The target was a cyclic nucleotide-binding-like domain from Magnetospirillum gryphiswaldense. Its binding site was a largely hydrophobic face of β-strands, bordered by loops and a helix, and the binder was a nanobody. All structures and outcomes here came from prediction and may not match real binding.

Target sequence: MSVPERKTFTKGSVIFKEGESGREAYLLQKGKVRIFKTVSGKRITIGIVQPGQVFGELALLDNGGRMGAAVVEEDALCLVMSKASIDHMMNEAPAGLATLVHSLLGTMRVMGDELAQSKAELEELRKN

Starting nanobody: EVQLVESGGGLVQAGGSLRLSCVASGINVKGSSIAWYRQPPGNERDWVATIFLGFLWQADSVKGRFTVSRDNAKNTLYLQMNSLEPEDTATYYCWDTNQQIWGQGTLVTVSS

Modelled complex:
């Protein structure tokens, strides 16, 4: 396996934006990353990435856009997982497993959208 | 309840080889992000390599010389170190990324 790249990001850095196409995913080794979706002009947190977790992978697995924006909350060390390496892993998986993974991806995208919408609606209600 | 125990360190001549072991309990190495670090005398811990699933990341200073492998039946991670140089002298640690847990370390001394 080729040697993947390591990247560091300072607090406040944007690793990727919602909707962008992606060429790589990340394994968070140190730090903290927050995932946002924008609903009606507001940034709504849909997830927190902790060390040991992969993020950004959905865009690579289903060729969709980034599900949310990734912003660094604590100086982060990320290990890069290339699209080529992920595609290779998926191509070697049994066909049934690949189908299950794609089904879970669809569910995760729907749940992310619904979570962001519900949080945005709750925020609007609290203003009134 | 997560424990990591390193072993296999010792004295070796430059150009030699050594295999370190990291035996895990409380987690499965197969599904975990586990890293090797090393701490040279008088210096900070430096990252050496991380393995997660089928992915391997390595520091530039060890590429081509060190390899990482797993034995899932023994729940053990290995660091095979070849073409050792005096600069590789360090205490070597394995580290579980999820639990943020260090092992106690194993000393490697490379003599000229």

Numbering is sequential along each chain, with no antibody scheme. At the start, binder W57 and F52 in CDR2 covered the strands around target L27, while F55 reached the helix. Binder Y37 and T50 hydrogen-bonded to target Q29, and T97 in CDR3 lay beside it. Each step mutated the template, the best binder so far, and replaced it only by ranking higher.

## Step 1: G54W and W57M

The CDR2 pair G54W and W57M ranked far lower, with no reliable pose. G54 had made no steady contact, but W57 had covered target P4, L27, L79, V80 and M81 and hydrogen-bonded to the V80 backbone. Methionine lacks both the broad ring and its NH, a plausible cause, although the added bulk at 54 could also have mattered.

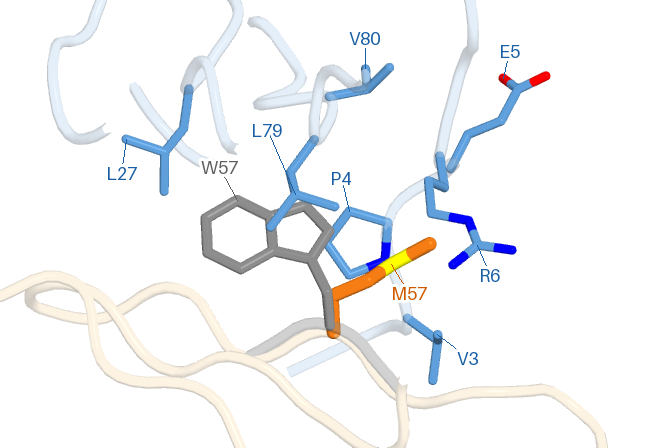
W57M overlaid on the template pose, with the old side chain gray, the new one orange and target residues including L27, L79 and V80 blue. Dashes in these pictures mark polar contacts in a single prediction; some don't hold up in repeat predictions, and the text doesn't count them.

## Step 2: Q58Y and N98R

Q58Y in CDR2 with N98R in CDR3 was favored by the calculation and became the template. Y58 brushed target E5, where glutamine had made no steady contact, and R98 grazed target P51 and G52 as asparagine had. Binder W57 shifted from target P4 to E5, and binder K63 left target V3 for a salt bridge with E5. That charge pairing may explain the gain, but neither mutation was isolated.

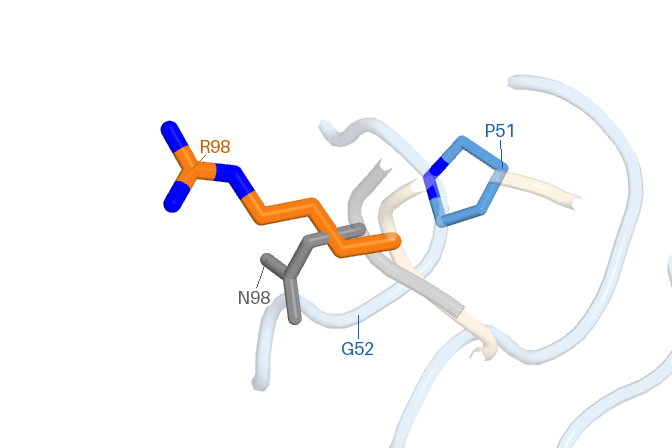
N98R beside target P51 and G52.

## Step 3: F55Y and W57I

Predicted affinity was far lower with F55Y and W57I, and the complex could not be modelled confidently. F55 had rested on target M81, S85, I86 and M89. Tyrosine added a hydroxyl there, while isoleucine removed the ring and hydrogen-bond donor at 57, again the likelier loss.

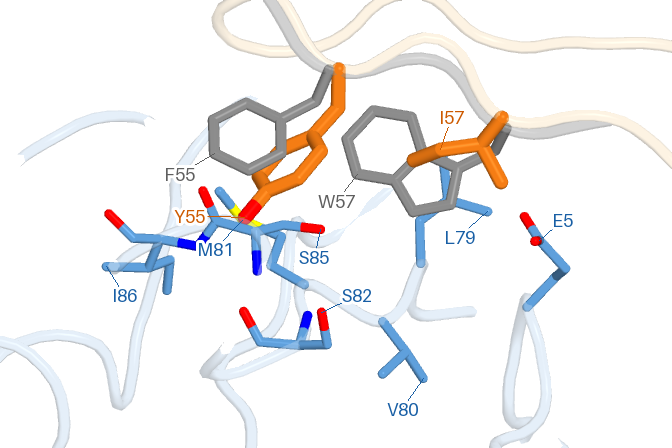
W57I and F55Y overlaid on the template pose near target L79, V80, M81 and S85.

## Step 4: T97I and R98I

Together, T97I and R98I were inferior by the score. I97 still met target Q29 and P51 but lost G52, and I98 touched the target as lightly as arginine had. The added hydrophobic surface apparently found nothing new to cover.

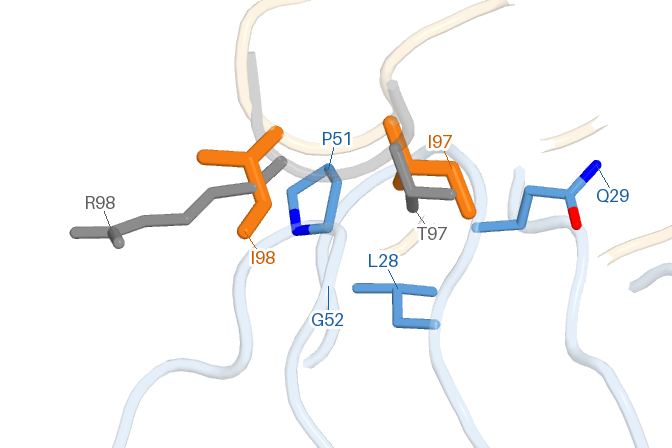
T97I and R98I near target Q29, P51 and G52.

## Step 5: T97Q

T97Q alone was predicted to be strongly deleterious and left the pose uncertain. Threonine had fitted against target Q29, P51 and G52. Glutamine is also polar, so its greater length and flexibility probably suited this spot poorly.

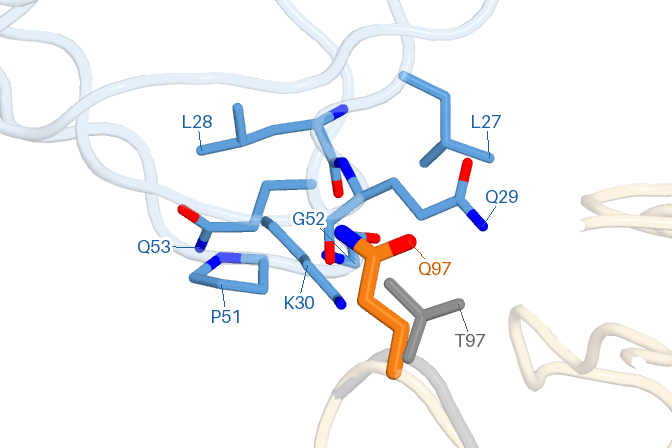
T97Q overlaid on the template pose near target Q29, P51 and G52.

## Step 6: R98F

The calculation disfavored R98F. The ring only skimmed target G52, and the light contact with P51 disappeared. Binder W47 gained target Q29 and L77, and binder L53 gained target M89, but T97 came away from Q29. A rigid ring here may have disturbed the seating of its neighbor.

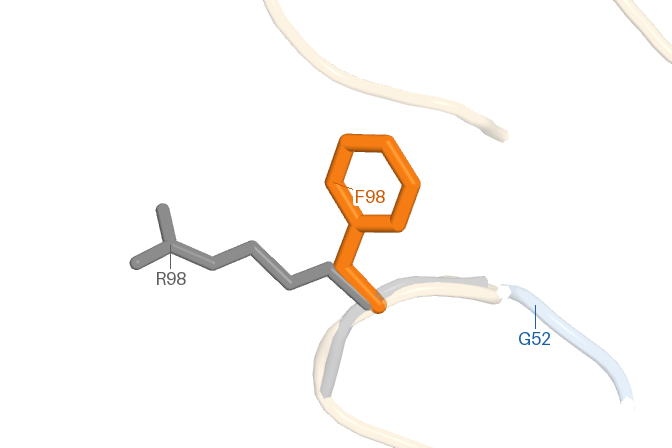
R98F beside target G52, with the old binder overlaid on the new pose.

## Step 7: S33R and W95F

S33R in CDR1 with W95F in CDR3 ranked much lower, and no dependable pose emerged. S33 had lightly touched target L27, and W95 had leaned on target Q29. A long, charged arginine beside the leucine may have been hard to accommodate, though the smaller ring at 95 could equally have contributed.

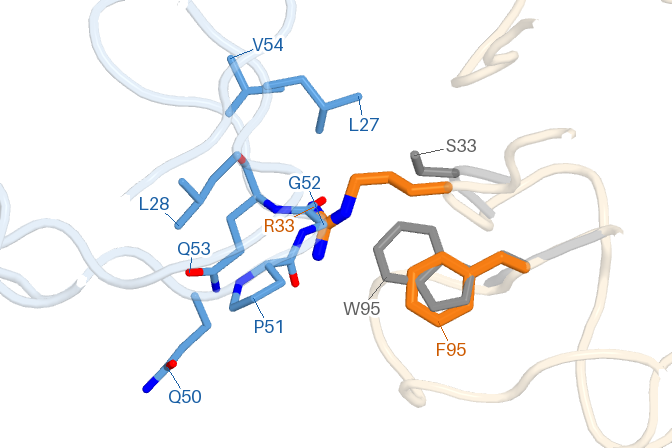
S33R and W95F overlaid on the template pose near target L27, G52 and V54.

## Step 8: F52Q and T97N

Predicted affinity fell with F52Q and T97N. Q52 kept target L27 but exchanged packing on V54 for a hydrogen bond to the G52 backbone. N97 hydrogen-bonded to target Q29 and kept G52, but lost P51. The new polar bonds seemingly did not repay the lost packing.

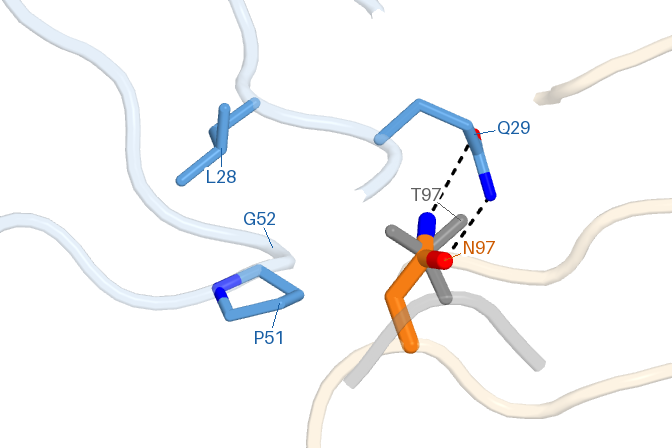
T97N near target Q29, P51 and G52.

## Step 9: F55L and R98V

The combination of F55L and R98V was inferior by the score. L55 retained target M81 and S85 but no longer reached I86 or M89, while V98 settled on target G52. Target Q29 gained a hydrogen bond from binder T97 and lost the one from Y37. These changes did not single out a cause.

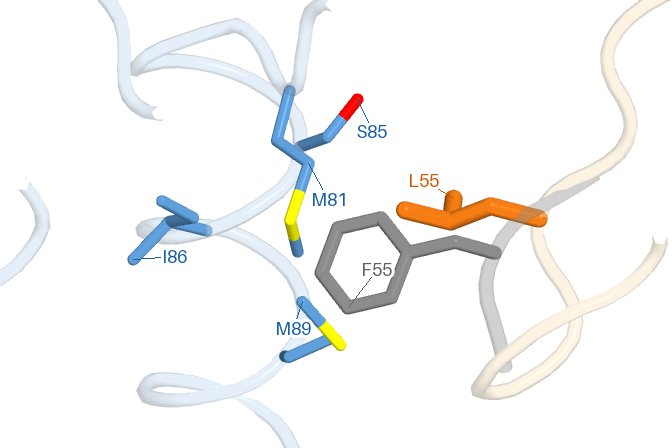
F55L near target M81, S85, I86 and M89.

## Step 10: T97W

T97W was heavily disfavored by the calculation. Tryptophan met the same target residues as threonine, Q29, P51 and G52, so the contacts did not explain the drop. Crowding or loss of the hydroxyl was a possible reason.

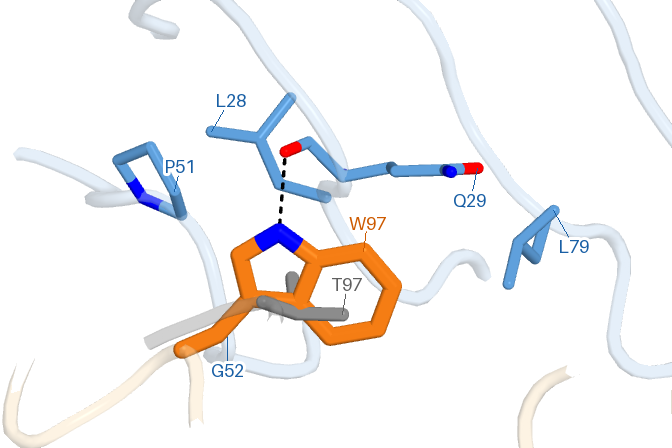
T97W near target Q29, P51 and G52.

## Step 11: S33P

S33P was predicted to be beneficial and was carried forward. Where serine had only grazed target L27, proline packed against both L27 and G52. Binder R98 also closed onto target G52 and hydrogen-bonded to its backbone. The compact, nonpolar ring probably filled a small gap, and it may have stiffened the end of CDR1.

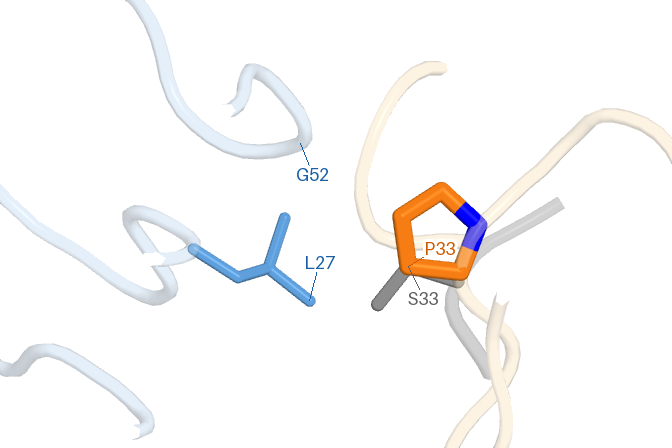
S33P beside target L27 and G52.

## Step 12: F52Q and T97V

F52Q paired with T97V ranked below the new template. Q52 again kept target L27 and bonded to the G52 backbone, while V97, threonine's nonpolar counterpart, lost target G52. Binder W95 gained target Q29 and K30, but P33 lost its packing and F55 left target I86. Undoing the fit of the proline may have been the main cost.

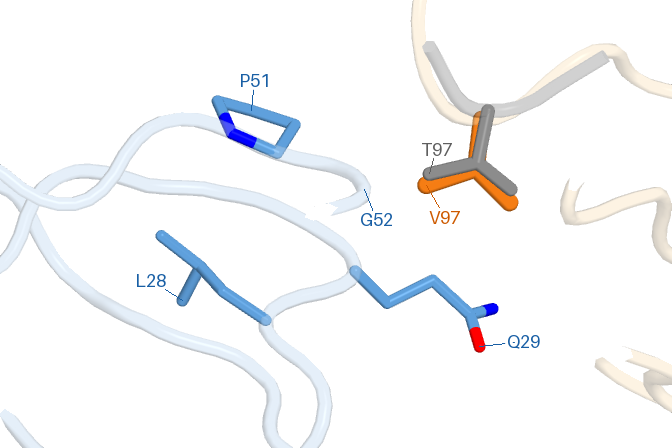
T97V near target Q29, P51 and G52.

## Step 13: F55S

F55S was predicted to be neutral, so the template kept phenylalanine. Serine gave up the packing on target M81, S85, I86 and M89 for a faint touch on S85. Meanwhile binder W47 gained target L77, and T97 hydrogen-bonded to target Q29. Either these gains compensated or the helix contacts had been worth less than their extent suggested.

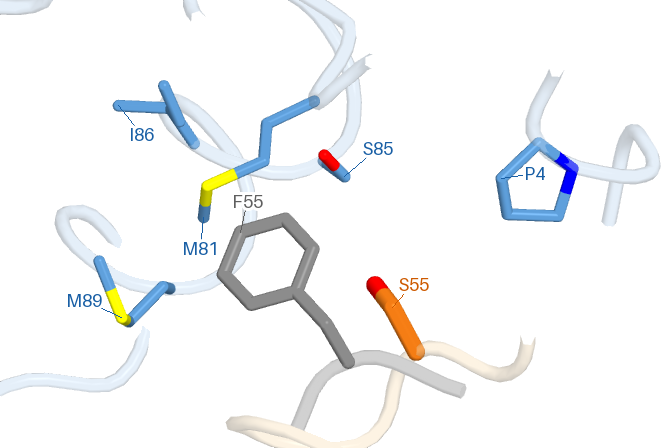
F55S near target M81, S85, I86 and M89.

## Step 14: P33T and F52W

With P33T and F52W, predicted affinity was lower. T33 held target L27 but lost G52, whereas W52 extended from L27 to target V54 and M81. Wider aromatic coverage was not enough, and giving up the proline may have outweighed it.

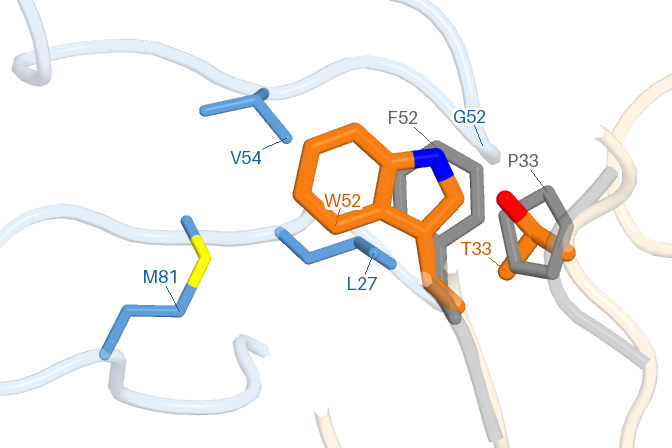
F52W and P33T near target L27, G52, V54 and M81.

## Step 15: T50I and F55Y

The CDR2 mutations T50I and F55Y were far inferior by the score. T50 had packed on target L79, but isoleucine only brushed L27, Q29 and L79. Y55 kept target M81 and S85 and hydrogen-bonded to S85, while losing I86 and M89. Since serine at 55 had shed more packing harmlessly, position 50 was the stronger suspect.

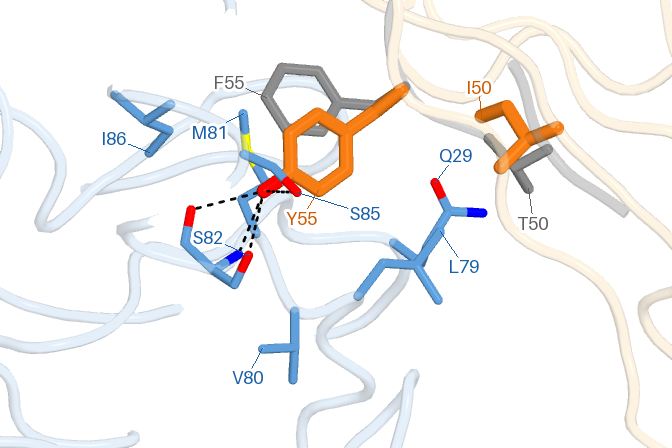
F55Y and T50I near target Q29, L79, M81 and S85.

## Step 16: P33L and T50I

P33L with T50I also ranked far lower. L33 still met target L27 and G52, and I50 met target L79, but binder Y37 lost its hydrogen bond to target Q29. The larger side chains may have nudged the surfaces out of register, and isoleucine offered Q29 no hydroxyl.

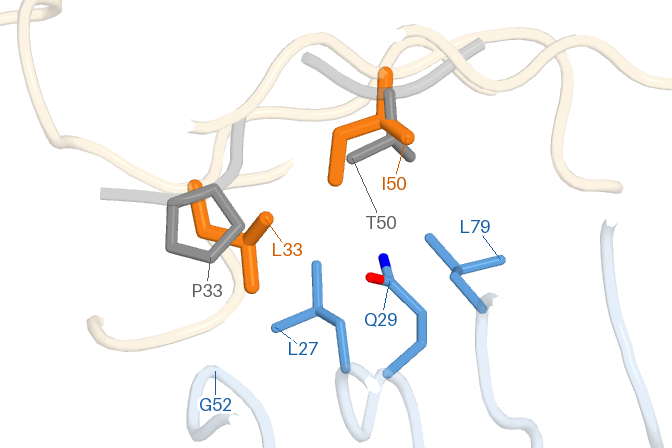
P33L and T50I near target L27, Q29, G52 and L79.

## Step 17: K30S and R98L

K30S in CDR1 with R98L was superior by the score and became the template. Binder position 30 made no steady contact before or after. L98 packed on target G52 without arginine's backbone hydrogen bond. Binder W47 gained target L77, L53 gained target M89, and T97 hydrogen-bonded to target Q29. The interface may have seated better overall, though the two mutations were not separated.

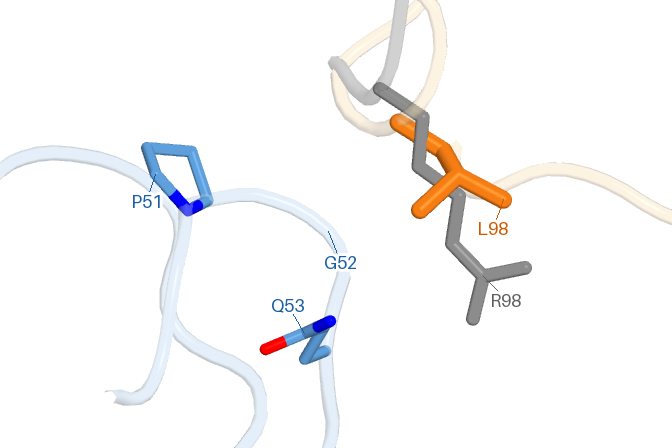
R98L near target P51, G52 and Q53.

## Step 18: W57E and W95S

The calculation strongly disfavored W57E with W95S and found no convincing pose. W95 had only skimmed target Q29, whereas W57 had spanned target E5, L27, L79, V80 and M81. Glutamate removed that cover and the bond to the V80 backbone, and brought negative charge toward a hydrophobic patch and the acidic E5. It was probably the greater liability.

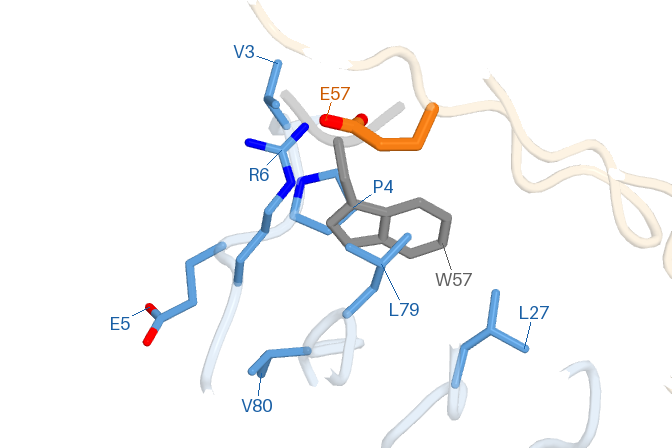
W57E near target E5, L27, L79 and V80.

## Step 19: T50F

Predicted affinity was much lower for T50F, whose placement on the target was unresolved. Threonine had hydrogen-bonded to target Q29 and packed on L79. Phenylalanine could not make that bond and was probably too large for the space.

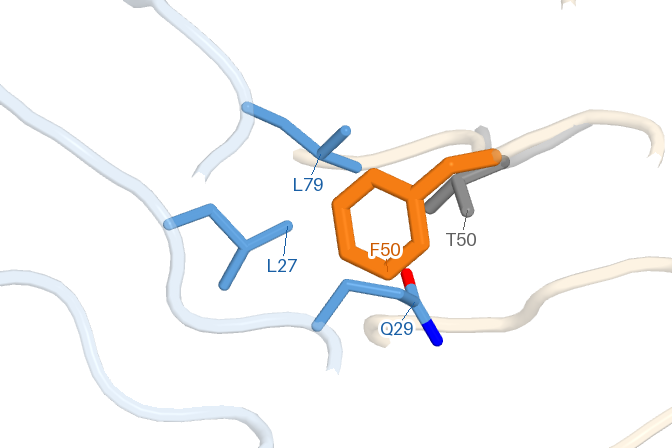
T50F overlaid on the template pose near target L27, Q29 and L79.

## The resulting design

The best design came from step 17. It differed from the start by K30S, S33P, Q58Y and N98L, ranked far higher, and had a confidently predicted interface.

Final nanobody: EVQLVESGGGLVQAGGSLRLSCVASGINVSGSPIAWYRQPPGNERDWVATIFLGFLWYADSVKGRFTVSRDNAKNTLYLQMNSLEPEDTATYYCWDTLQQIWGQGTLVTVSS

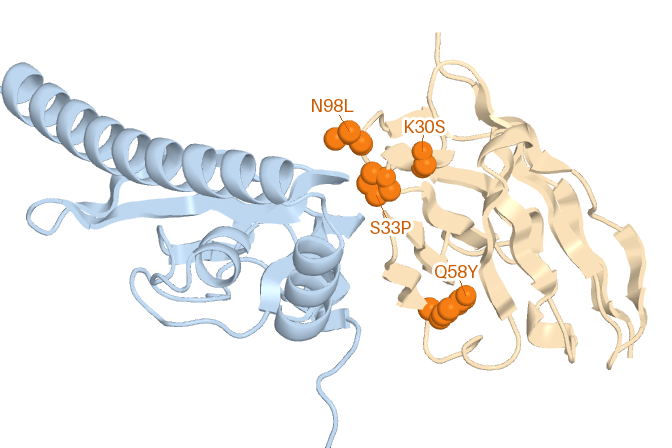
The final complex, with the target pale blue, the binder pale orange and side chains that differ from the start as orange spheres.

## What the target wanted

The predictions favored a broad aromatic at binder 57, covering target L27, L79 and M81 and bonding to the V80 backbone. Every variant lacking that tryptophan fell sharply, although each carried a second mutation. They also favored small, hydroxyl-bearing threonines at binder 50 and 97, which joined Y37 in hydrogen bonding to target Q29. Larger residues were the clearest thing to avoid there, with T50F, T97Q and T97W each strongly disfavored alone.

Proline at binder 33 was preferred against target L27 and G52, and no variant replacing binder F52 improved on its template. Binder 98 ranked best as leucine, alongside K30S, while phenylalanine there was disfavored. Position 55 tolerated serine, so a ring on the helix appeared optional. In the framework, W47 packed on the strands, and D60 and K63 formed salt bridges with target R6 and E5. Overall, the predictions favored compact side chains that preserved the fit around target Q29 over added bulk.